# Reshaping a minibinder against a bacterial nucleotidyltransferase domain

The target, a nucleotidyltransferase domain-containing protein from an Actinomycetes bacterium: MEIAFGPVPLLKAAFEHISGVEAAAIFGSWAHRTLGRPGAPPADIDVLVVGTPDPAQIYDACSRVGATLRRQVNPTILTSHEWNQRTPFLDEVRRGGLLAIAGNLDEDSKE

The starting 88-residue binder: MKEHSDYNIYNIFLRMLRFLRSPRSDEEEYEREFRRIKAAFEEIVREMSPEDLELFRRLLKRNVPDSEHAEEIREILERAIRRKRRRQ

Co-folded model of the target and the binder:
């Protein structure tokens, strides 16, 4: 049930109840694969979470979603201030493509 | 050119975060995997910008629990940061 219960809808629902999540997206090889490349799906799902949430709540949510998908879901939590920095790593994360879960990650760089 | 190198840095960092959060199931296998990830991380820090080194230090602290293994990775980052500042 990838359309109804794929990683994005499940993570969106799981994060909706966690205070402090300002934005979130899937990135890395899962996002890159969705944007066009051959091969098997990656085993792990990498998720960027921007804001000030309690990490334990994020870990618990990602663990529950991962159990449902039978894949590891690996969050990386940044503050908005950090996400707005212009570093080679963050520029590459942006260039590699993001599958939005919540909020708008591009809005911070513009505003 | 640099795009491939930056992609490798990001994959290695994310795998390291995942590893440091994983529960231990076998002490010997955990230590072998840590040595592999640590060696890969030592290679990529040489290519990282000062801004990324400082970002990764903050992300490591926020995204993994304190442990002896996490502290070893922090020391690698600290040494790399000091080397880059020495050039100033």
């Amino acid at each position: 049930m990838e359309i109804a219960f794929g990683p994005v809808p499940l993570l969106k629902a799981a994060f909706e109840h966690i205070s402090g999540v300002e934005a979130a997206a899937i990135f890395g090889s899962w996002a890159h694969r969705t944007l066009g490349r051959p091969g098997a799906p990656p085993a792990d799902i990498d998720v960027l979470v921007v804001g000030t949430p309690d990490p334990a709540q994020i870990y618990d949510a990602c663990s529950r979603v991962g159990a449902t998908l039978r894949r590891q879901v690996n969050p990386t939590i940044l503050t908005s201030h950090e996400w707005n920095q212009r570093t080679p790593f963050l520029d590459e994360v942006r260039r590699g493509g993001l599958l939005a879960i919540a909020g708008n990650l591009d809005e911070d760089s513009k505003e | 050119m640099k795009e491939h190198s930056d992609y490798n840095i990001y994959n290695i960092f994310l795998r390291m975060l995942r590893f440091l959060r994983s529960p231990r199931s076998d002490e010997e296998e955990y230590e072998r995997e840590f040595r592999r990830i640590k060696a890969a991380f030592e290679e990529i820090v040489r290519e990282m910008s000062p801004e990324d080194l400082e970002l990764f230090r903050r992300l490591l602290k926020r995204n993994v629990p304190d442990s002896e293994h996490a502290e070893e990775i922090r020391e690698i980052l600290e040494r790399a940061i000091r080397r880059k500042r020495r050039r100033q």

The site centered on a target strand, N74 to L78, and a helical patch around F89, bordered by acidic D44, D46, E82 and E92. The binder met it mainly with helices 1 and 3. All structures and binding effects described here were predicted, not measured. Each candidate was built from, and compared with, the best design so far, called the parent sequence.

## 1. Position 21

Swapping R to Q at position 21 left predicted binding essentially unchanged, and the parent sequence was kept. Glutamine preserved the hydrogen bond to the target's P75 backbone but stopped packing against P75 and Y59. Arginine's charge appeared dispensable here.

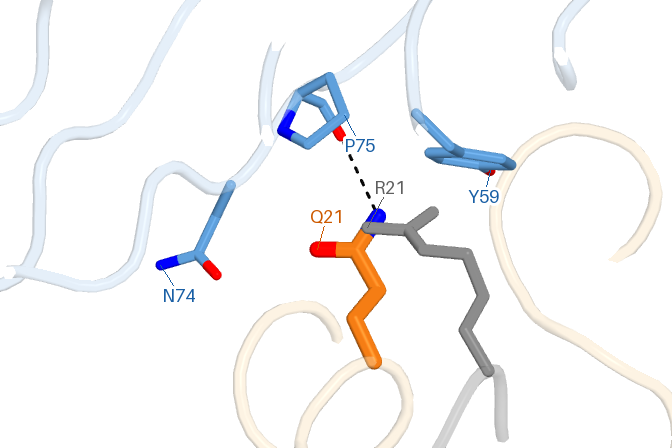
R to Q at position 21 near target Y59, N74 and P75, with the old side chain gray, the new one orange and target residues blue. These views use one predicted model apiece and draw its polar contacts as dashes; the description keeps to bonds found in a majority of the models.

## 2. Position 56

The swap of F to L at position 56 gave a poorer predicted binder. Phenylalanine had rested against target F89, whereas leucine made no lasting target contact. The binder's Y10 also left F89 as F13 moved in, suggesting that position 56 helped organize the surrounding packing.

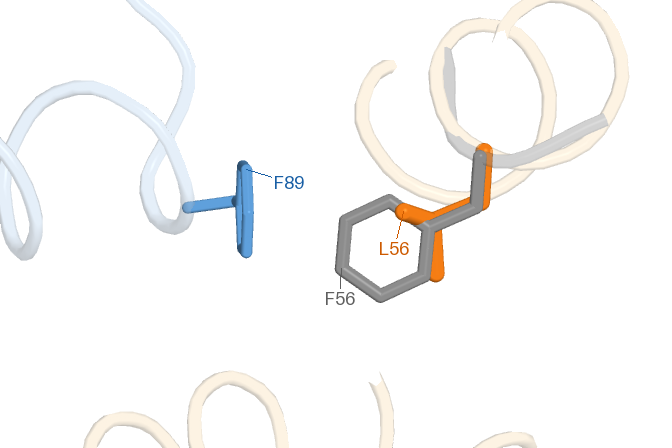
F to L at position 56, beside target F89.

## 3. Positions 10, 18 and 63

This candidate combined Y to A at position 10, R to K at position 18 and N to H at position 63. Predicted binding was stronger, and it became the parent sequence.

Alanine packed against target W30 and F89, where tyrosine had touched G28, F89 and V93, and the binder's Y7 now reached W30 and E92. Lysine kept the salt bridge to target D44 and added a hydrogen bond to Q72. Histidine, like asparagine, lay against target T76 and I77 and hydrogen-bonded to Y59 and the I77 backbone. Less bulk at position 10 may have let helix 1 settle, but no swap could be credited alone.

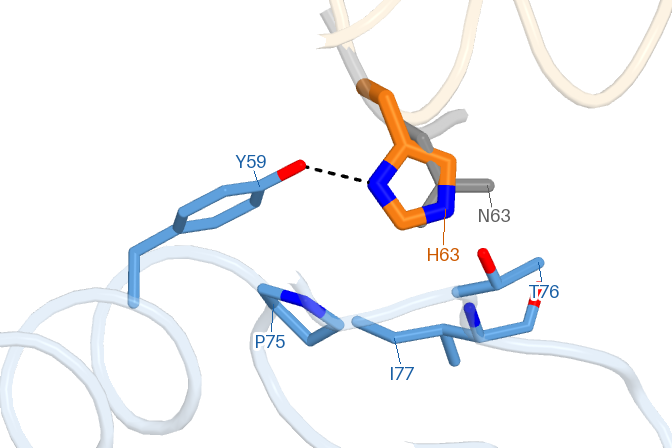
N to H at position 63, with target Y59, P75, T76 and I77.

## 4. Position 17

With L to N at position 17, the candidate was inferior by the score. Leucine had made no stable target contact, and asparagine only grazed target P75. The binder's Y7 and A10 lost their packing on target W30, perhaps because asparagine, a poor helix former, unsettled helix 1.

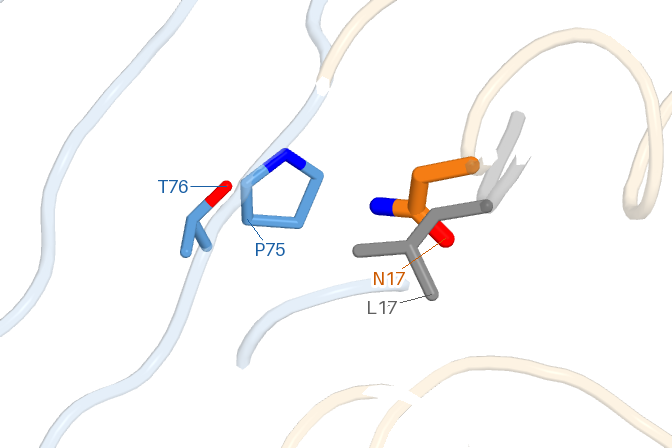
L to N at position 17, near target P75 and T76.

## 5. Positions 10, 56 and 58

Together, A to I at position 10, F to V at position 56 and R to Y at position 58 made predicted binding much weaker. Isoleucine touched target F89, E92 and V93 but left W30. Valine failed to reach target F89, and tyrosine could not replace arginine's salt bridge to E82. Any of these could have contributed.

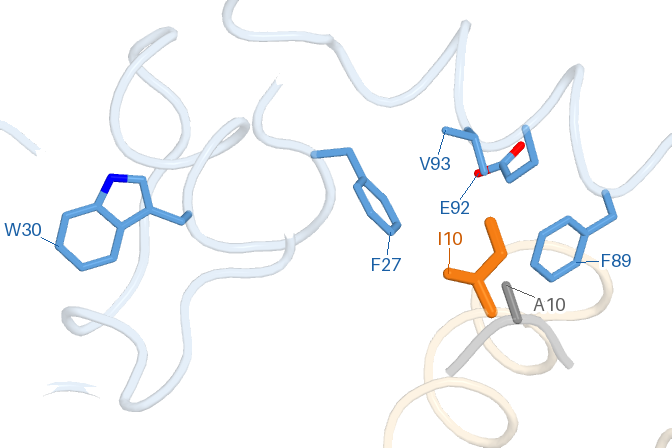
A to I at position 10, with target F27, W30, F89, E92 and V93.

## 6. Positions 10, 14 and 56

A candidate carrying A to L at position 10, L to F at position 14 and F to Y at position 56 was expected to be a far weaker binder. Both enlarged helix 1 residues gave up target W30, with L10 meeting F89 and E92, and F14 meeting F27, T76 and F89. The binder's Y56 and L55 were both out of contact with target F89, so crowding may have displaced helix 3.

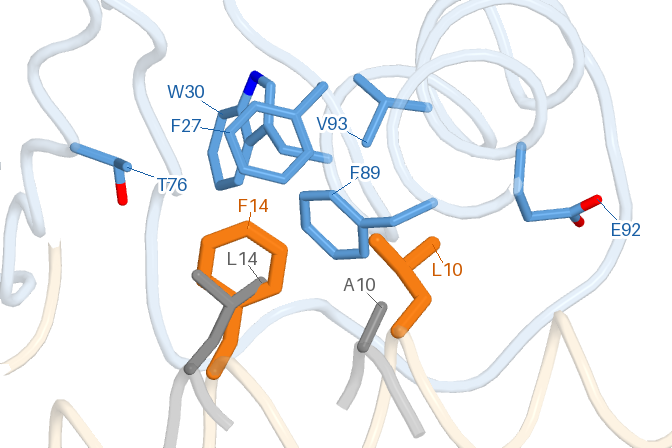
L to F at position 14 and A to L at position 10, with target F27, W30, T76 and F89.

## 7. Position 59

Changing L to R at position 59 produced a much poorer predicted binder. Leucine had packed against target T76 and L78, and with arginine the complex could not be modelled reliably. This largely nonpolar spot probably could not accommodate a long, charged side chain.

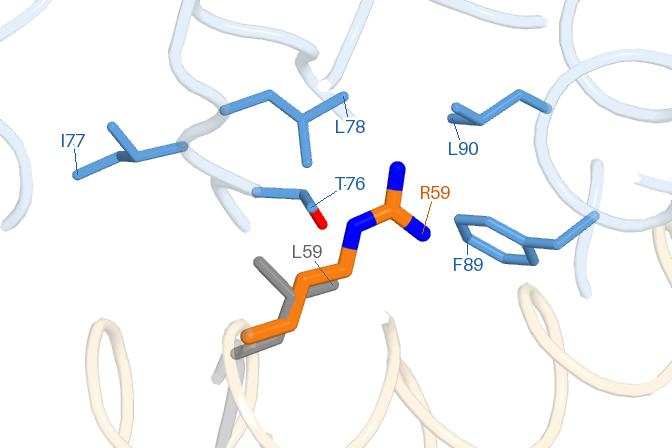
L to R at position 59, overlaid on the parent sequence's pose, with target T76, I77, L78, F89 and L90.

## 8. Position 55

Predicted binding was far weaker after the swap of L to E at position 55, and no dependable binding arrangement emerged. Leucine had nestled among target E82, F89 and L90. Glutamate would put a negative charge against two hydrophobic residues and beside another acid, a likely double penalty.

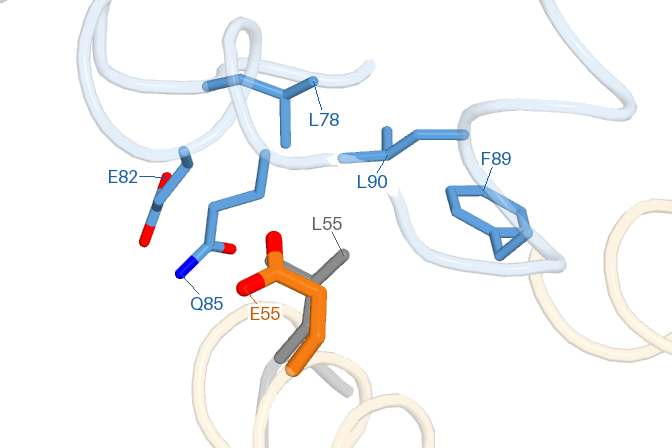
L to E at position 55, overlaid on the parent sequence's pose, with target L78, E82, Q85, F89 and L90.

## 9. Position 7

The candidate with Y to E at position 7 was superior by the score and became the parent sequence. Tyrosine had packed against target W30 and E92 and hydrogen-bonded to the W30 backbone, while glutamate merely brushed E92.

Those losses did not explain the gain, but neighboring shifts offered a clue. The binder's F13 and L14 now packed on target F89 as F56 withdrew, and A10 moved from target W30 to E92. Removing the ring may have let helix 1 sit better around F89.

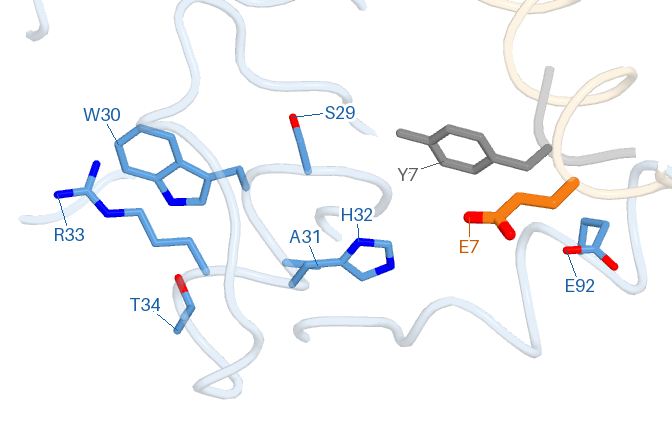
Y to E at position 7, with target S29 through T34 and E92.

## 10. Positions 21, 49 and 57

Combining R to N at position 21, S to P at position 49 and R to L at position 57 gave a far poorer predicted binder. Asparagine lost target Y59, proline kept serine's contact with P88, and position 57 stayed off the interface. The contacts hardly accounted for so large a drop, though proline may have strained the loop before helix 3.

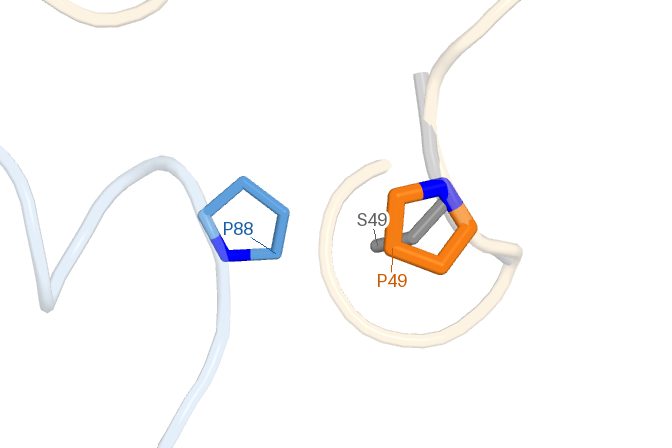
S to P at position 49, beside target P88.

## 11. Positions 6, 21 and 87

The swaps D to P at position 6, R to N at position 21 and R to A at position 87 weakened predicted binding. Proline removed a like-charge pairing with target E92 but most of the packing too. Asparagine this time held target Y59 and hydrogen-bonded to it, while position 87 remained clear of the target. The binder's A10 and L14 lost target E92 and F89, respectively, possibly because proline altered helix 1.

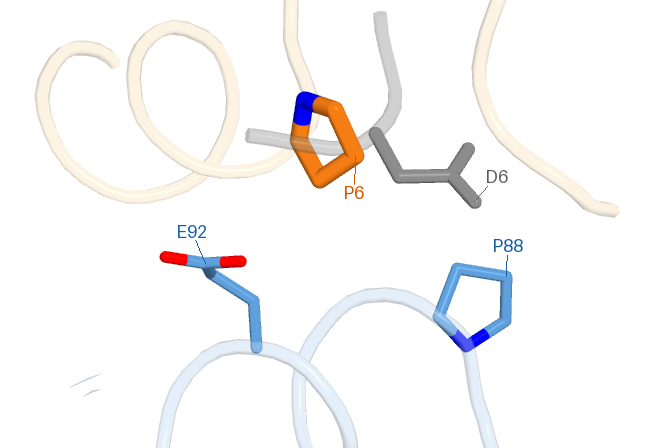
D to P at position 6, with target P88 and E92.

## 12. Position 17

On the newer parent sequence, L to N at position 17 was far inferior by the score. Asparagine only skimmed target Y59 and P75, while the binder's A10, L14 and K18 lost packing on target E92, F89 and N74, respectively. As in candidate 4, leucine seemed to support helix 1 without steadily touching the target.

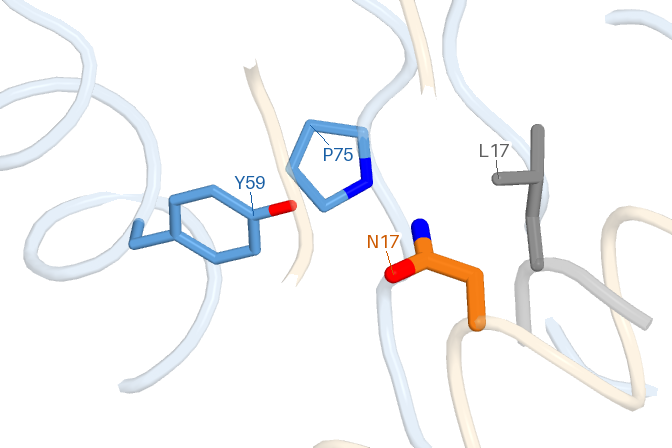
L to N at position 17, near target Y59 and P75.

## 13. Positions 52, 59 and 63

With D to Y at position 52, L to V at position 59 and H to S at position 63, the candidate was expected to be a weaker binder. Tyrosine kept a hydrogen bond to the target's F89 backbone but lost the one to T87. Valine scarcely reached target T76 and L78, and serine retained only the I77 backbone bond. The two shorter side chains probably left the strand poorly covered.

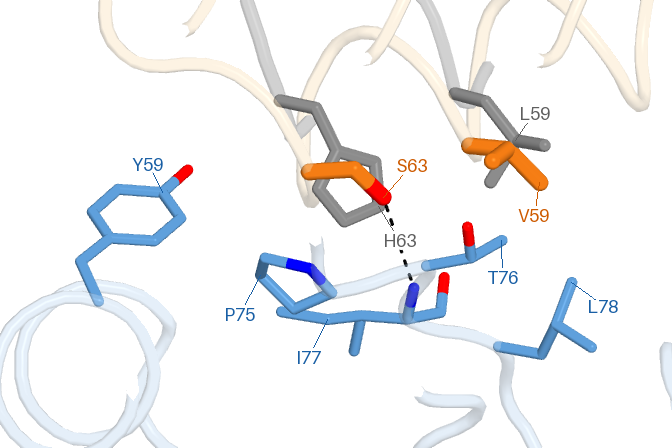
H to S at position 63 and L to V at position 59, with target Y59 and P75 through L78.

## 14. Position 32

Swapping R to A at position 32 made no appreciable difference to predicted binding, so the parent sequence stayed. This helix 2 position lay away from the target with either side chain.

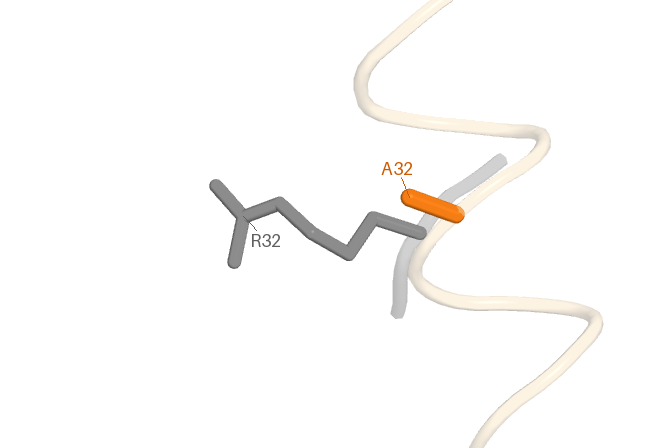
R to A at position 32, with no target residue close enough to draw.

## 15. Positions 6, 13 and 23

A poorer predicted binder resulted from D to R at position 6, F to Y at position 13 and P to L at position 23. Arginine formed no salt bridge with target E92 and instead lost contact. Tyrosine stayed on target F89 and added a hydrogen bond to T76, while position 23 remained outside the interface. The new bond apparently did not offset the packing lost by the binder's A10, L14 and K18.

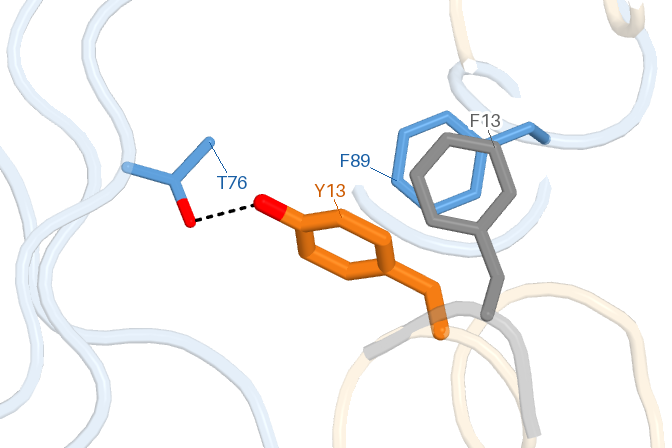
F to Y at position 13, with target T76 and F89.

## 16. Positions 13, 52 and 62

Predicted binding became much weaker with F to I at position 13, D to E at position 52 and R to L at position 62. Isoleucine still touched target F89, but the longer glutamate lost the hydrogen bond to T87. Leucine packed on target P55 and I77 without arginine's E82 salt bridge or I77 backbone bond. The binder shifted on the target, plausibly because these polar anchors were gone.

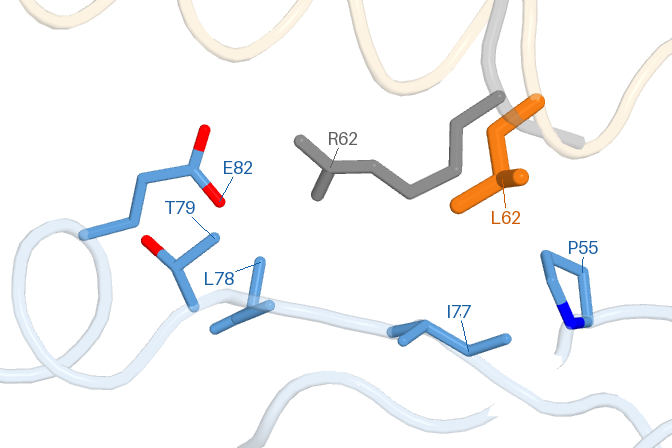
R to L at position 62, with target P55, I77, L78, T79 and E82.

## 17. Positions 13, 14 and 62

This candidate carried F to L at position 13, L to W at position 14 and R to Y at position 62, and was far inferior by the score. Leucine kept target F89, and tryptophan spread from F27 and F89 to T76 and V93. Tyrosine, like leucine before it, met target P55 and I77 but made neither of arginine's polar interactions. Broader hydrophobic contact did not appear to compensate.

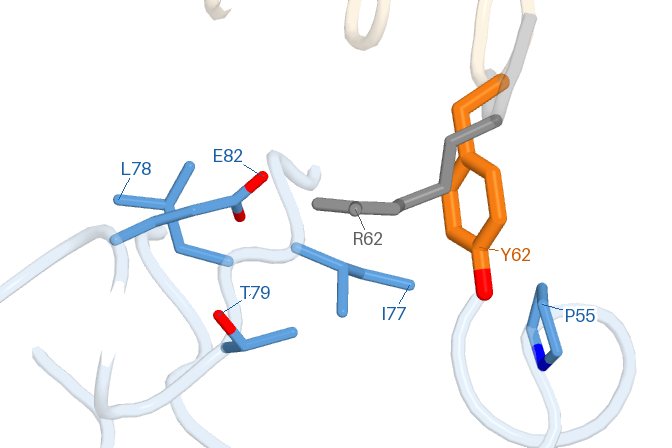
R to Y at position 62, with target P55, I77, L78, T79 and E82.

## 18. Positions 13, 21 and 52

With F to A at position 13, R to F at position 21 and D to A at position 52, the design was expected to be a much weaker binder. No trustworthy complex was obtained. The original residues had packed on target F89 and Y59 and hydrogen-bonded to T87 and the F89 backbone. Losing two side chains around F89 was a plausible cause, though neither was tested alone.

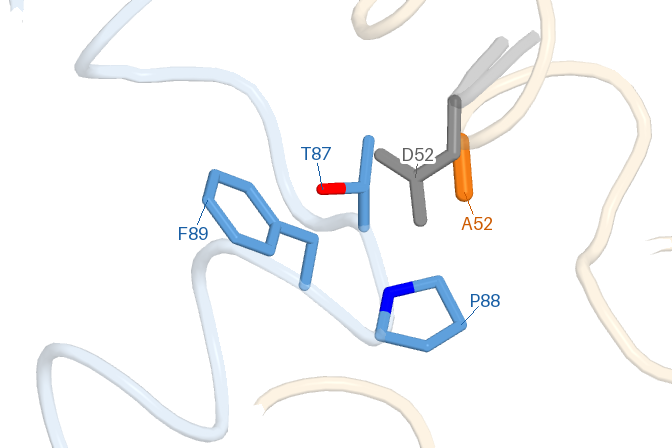
D to A at position 52, with target T87, P88 and F89.

## What this target wants from a binder

Candidate 9 was the best design, a better predicted binder than the start, with a confidently modelled interface. It carried Y to E at position 7, Y to A at position 10, R to K at position 18 and N to H at position 63.

Its sequence: MKEHSDENIANIFLRMLKFLRSPRSDEEEYEREFRRIKAAFEEIVREMSPEDLELFRRLLKRHVPDSEHAEEIREILERAIRRKRRRQ

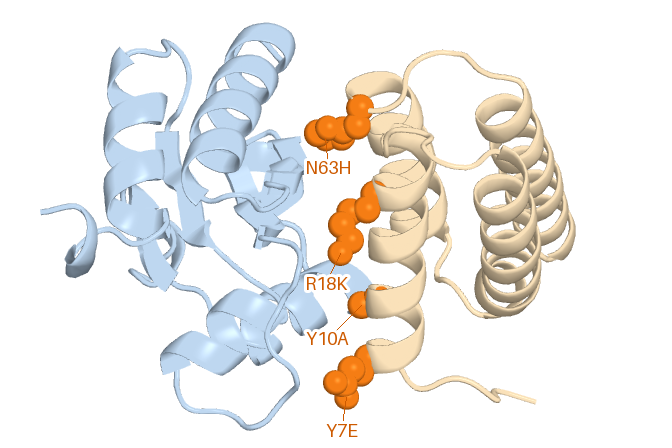
The final complex, with the target pale blue, the binder pale orange and side chains that differ from the start as orange spheres.

The predictions favored a hydrophobic center, with binder F13, L14 and L55 around target F89, and binder L59 against target T76 and L78. Single swaps argued for glutamate over tyrosine at position 7, and for keeping L17 and F56, although neither steadily touched the target in the final model.

At the rim, they favored basic residues at positions 18, 58 and 62, facing target D44, D46 and E82. Binder D52 and H63 supplied hydrogen bonds to the target's F89 and I77 backbones, and a small alanine suited position 10. These preferences came from combined swaps and were less certain.

Above all, the predictions argued against charge at positions 55 and 59 and asparagine at position 17. More tentatively, they disfavored added bulk at positions 10 and 14 and giving up the arginine at position 62.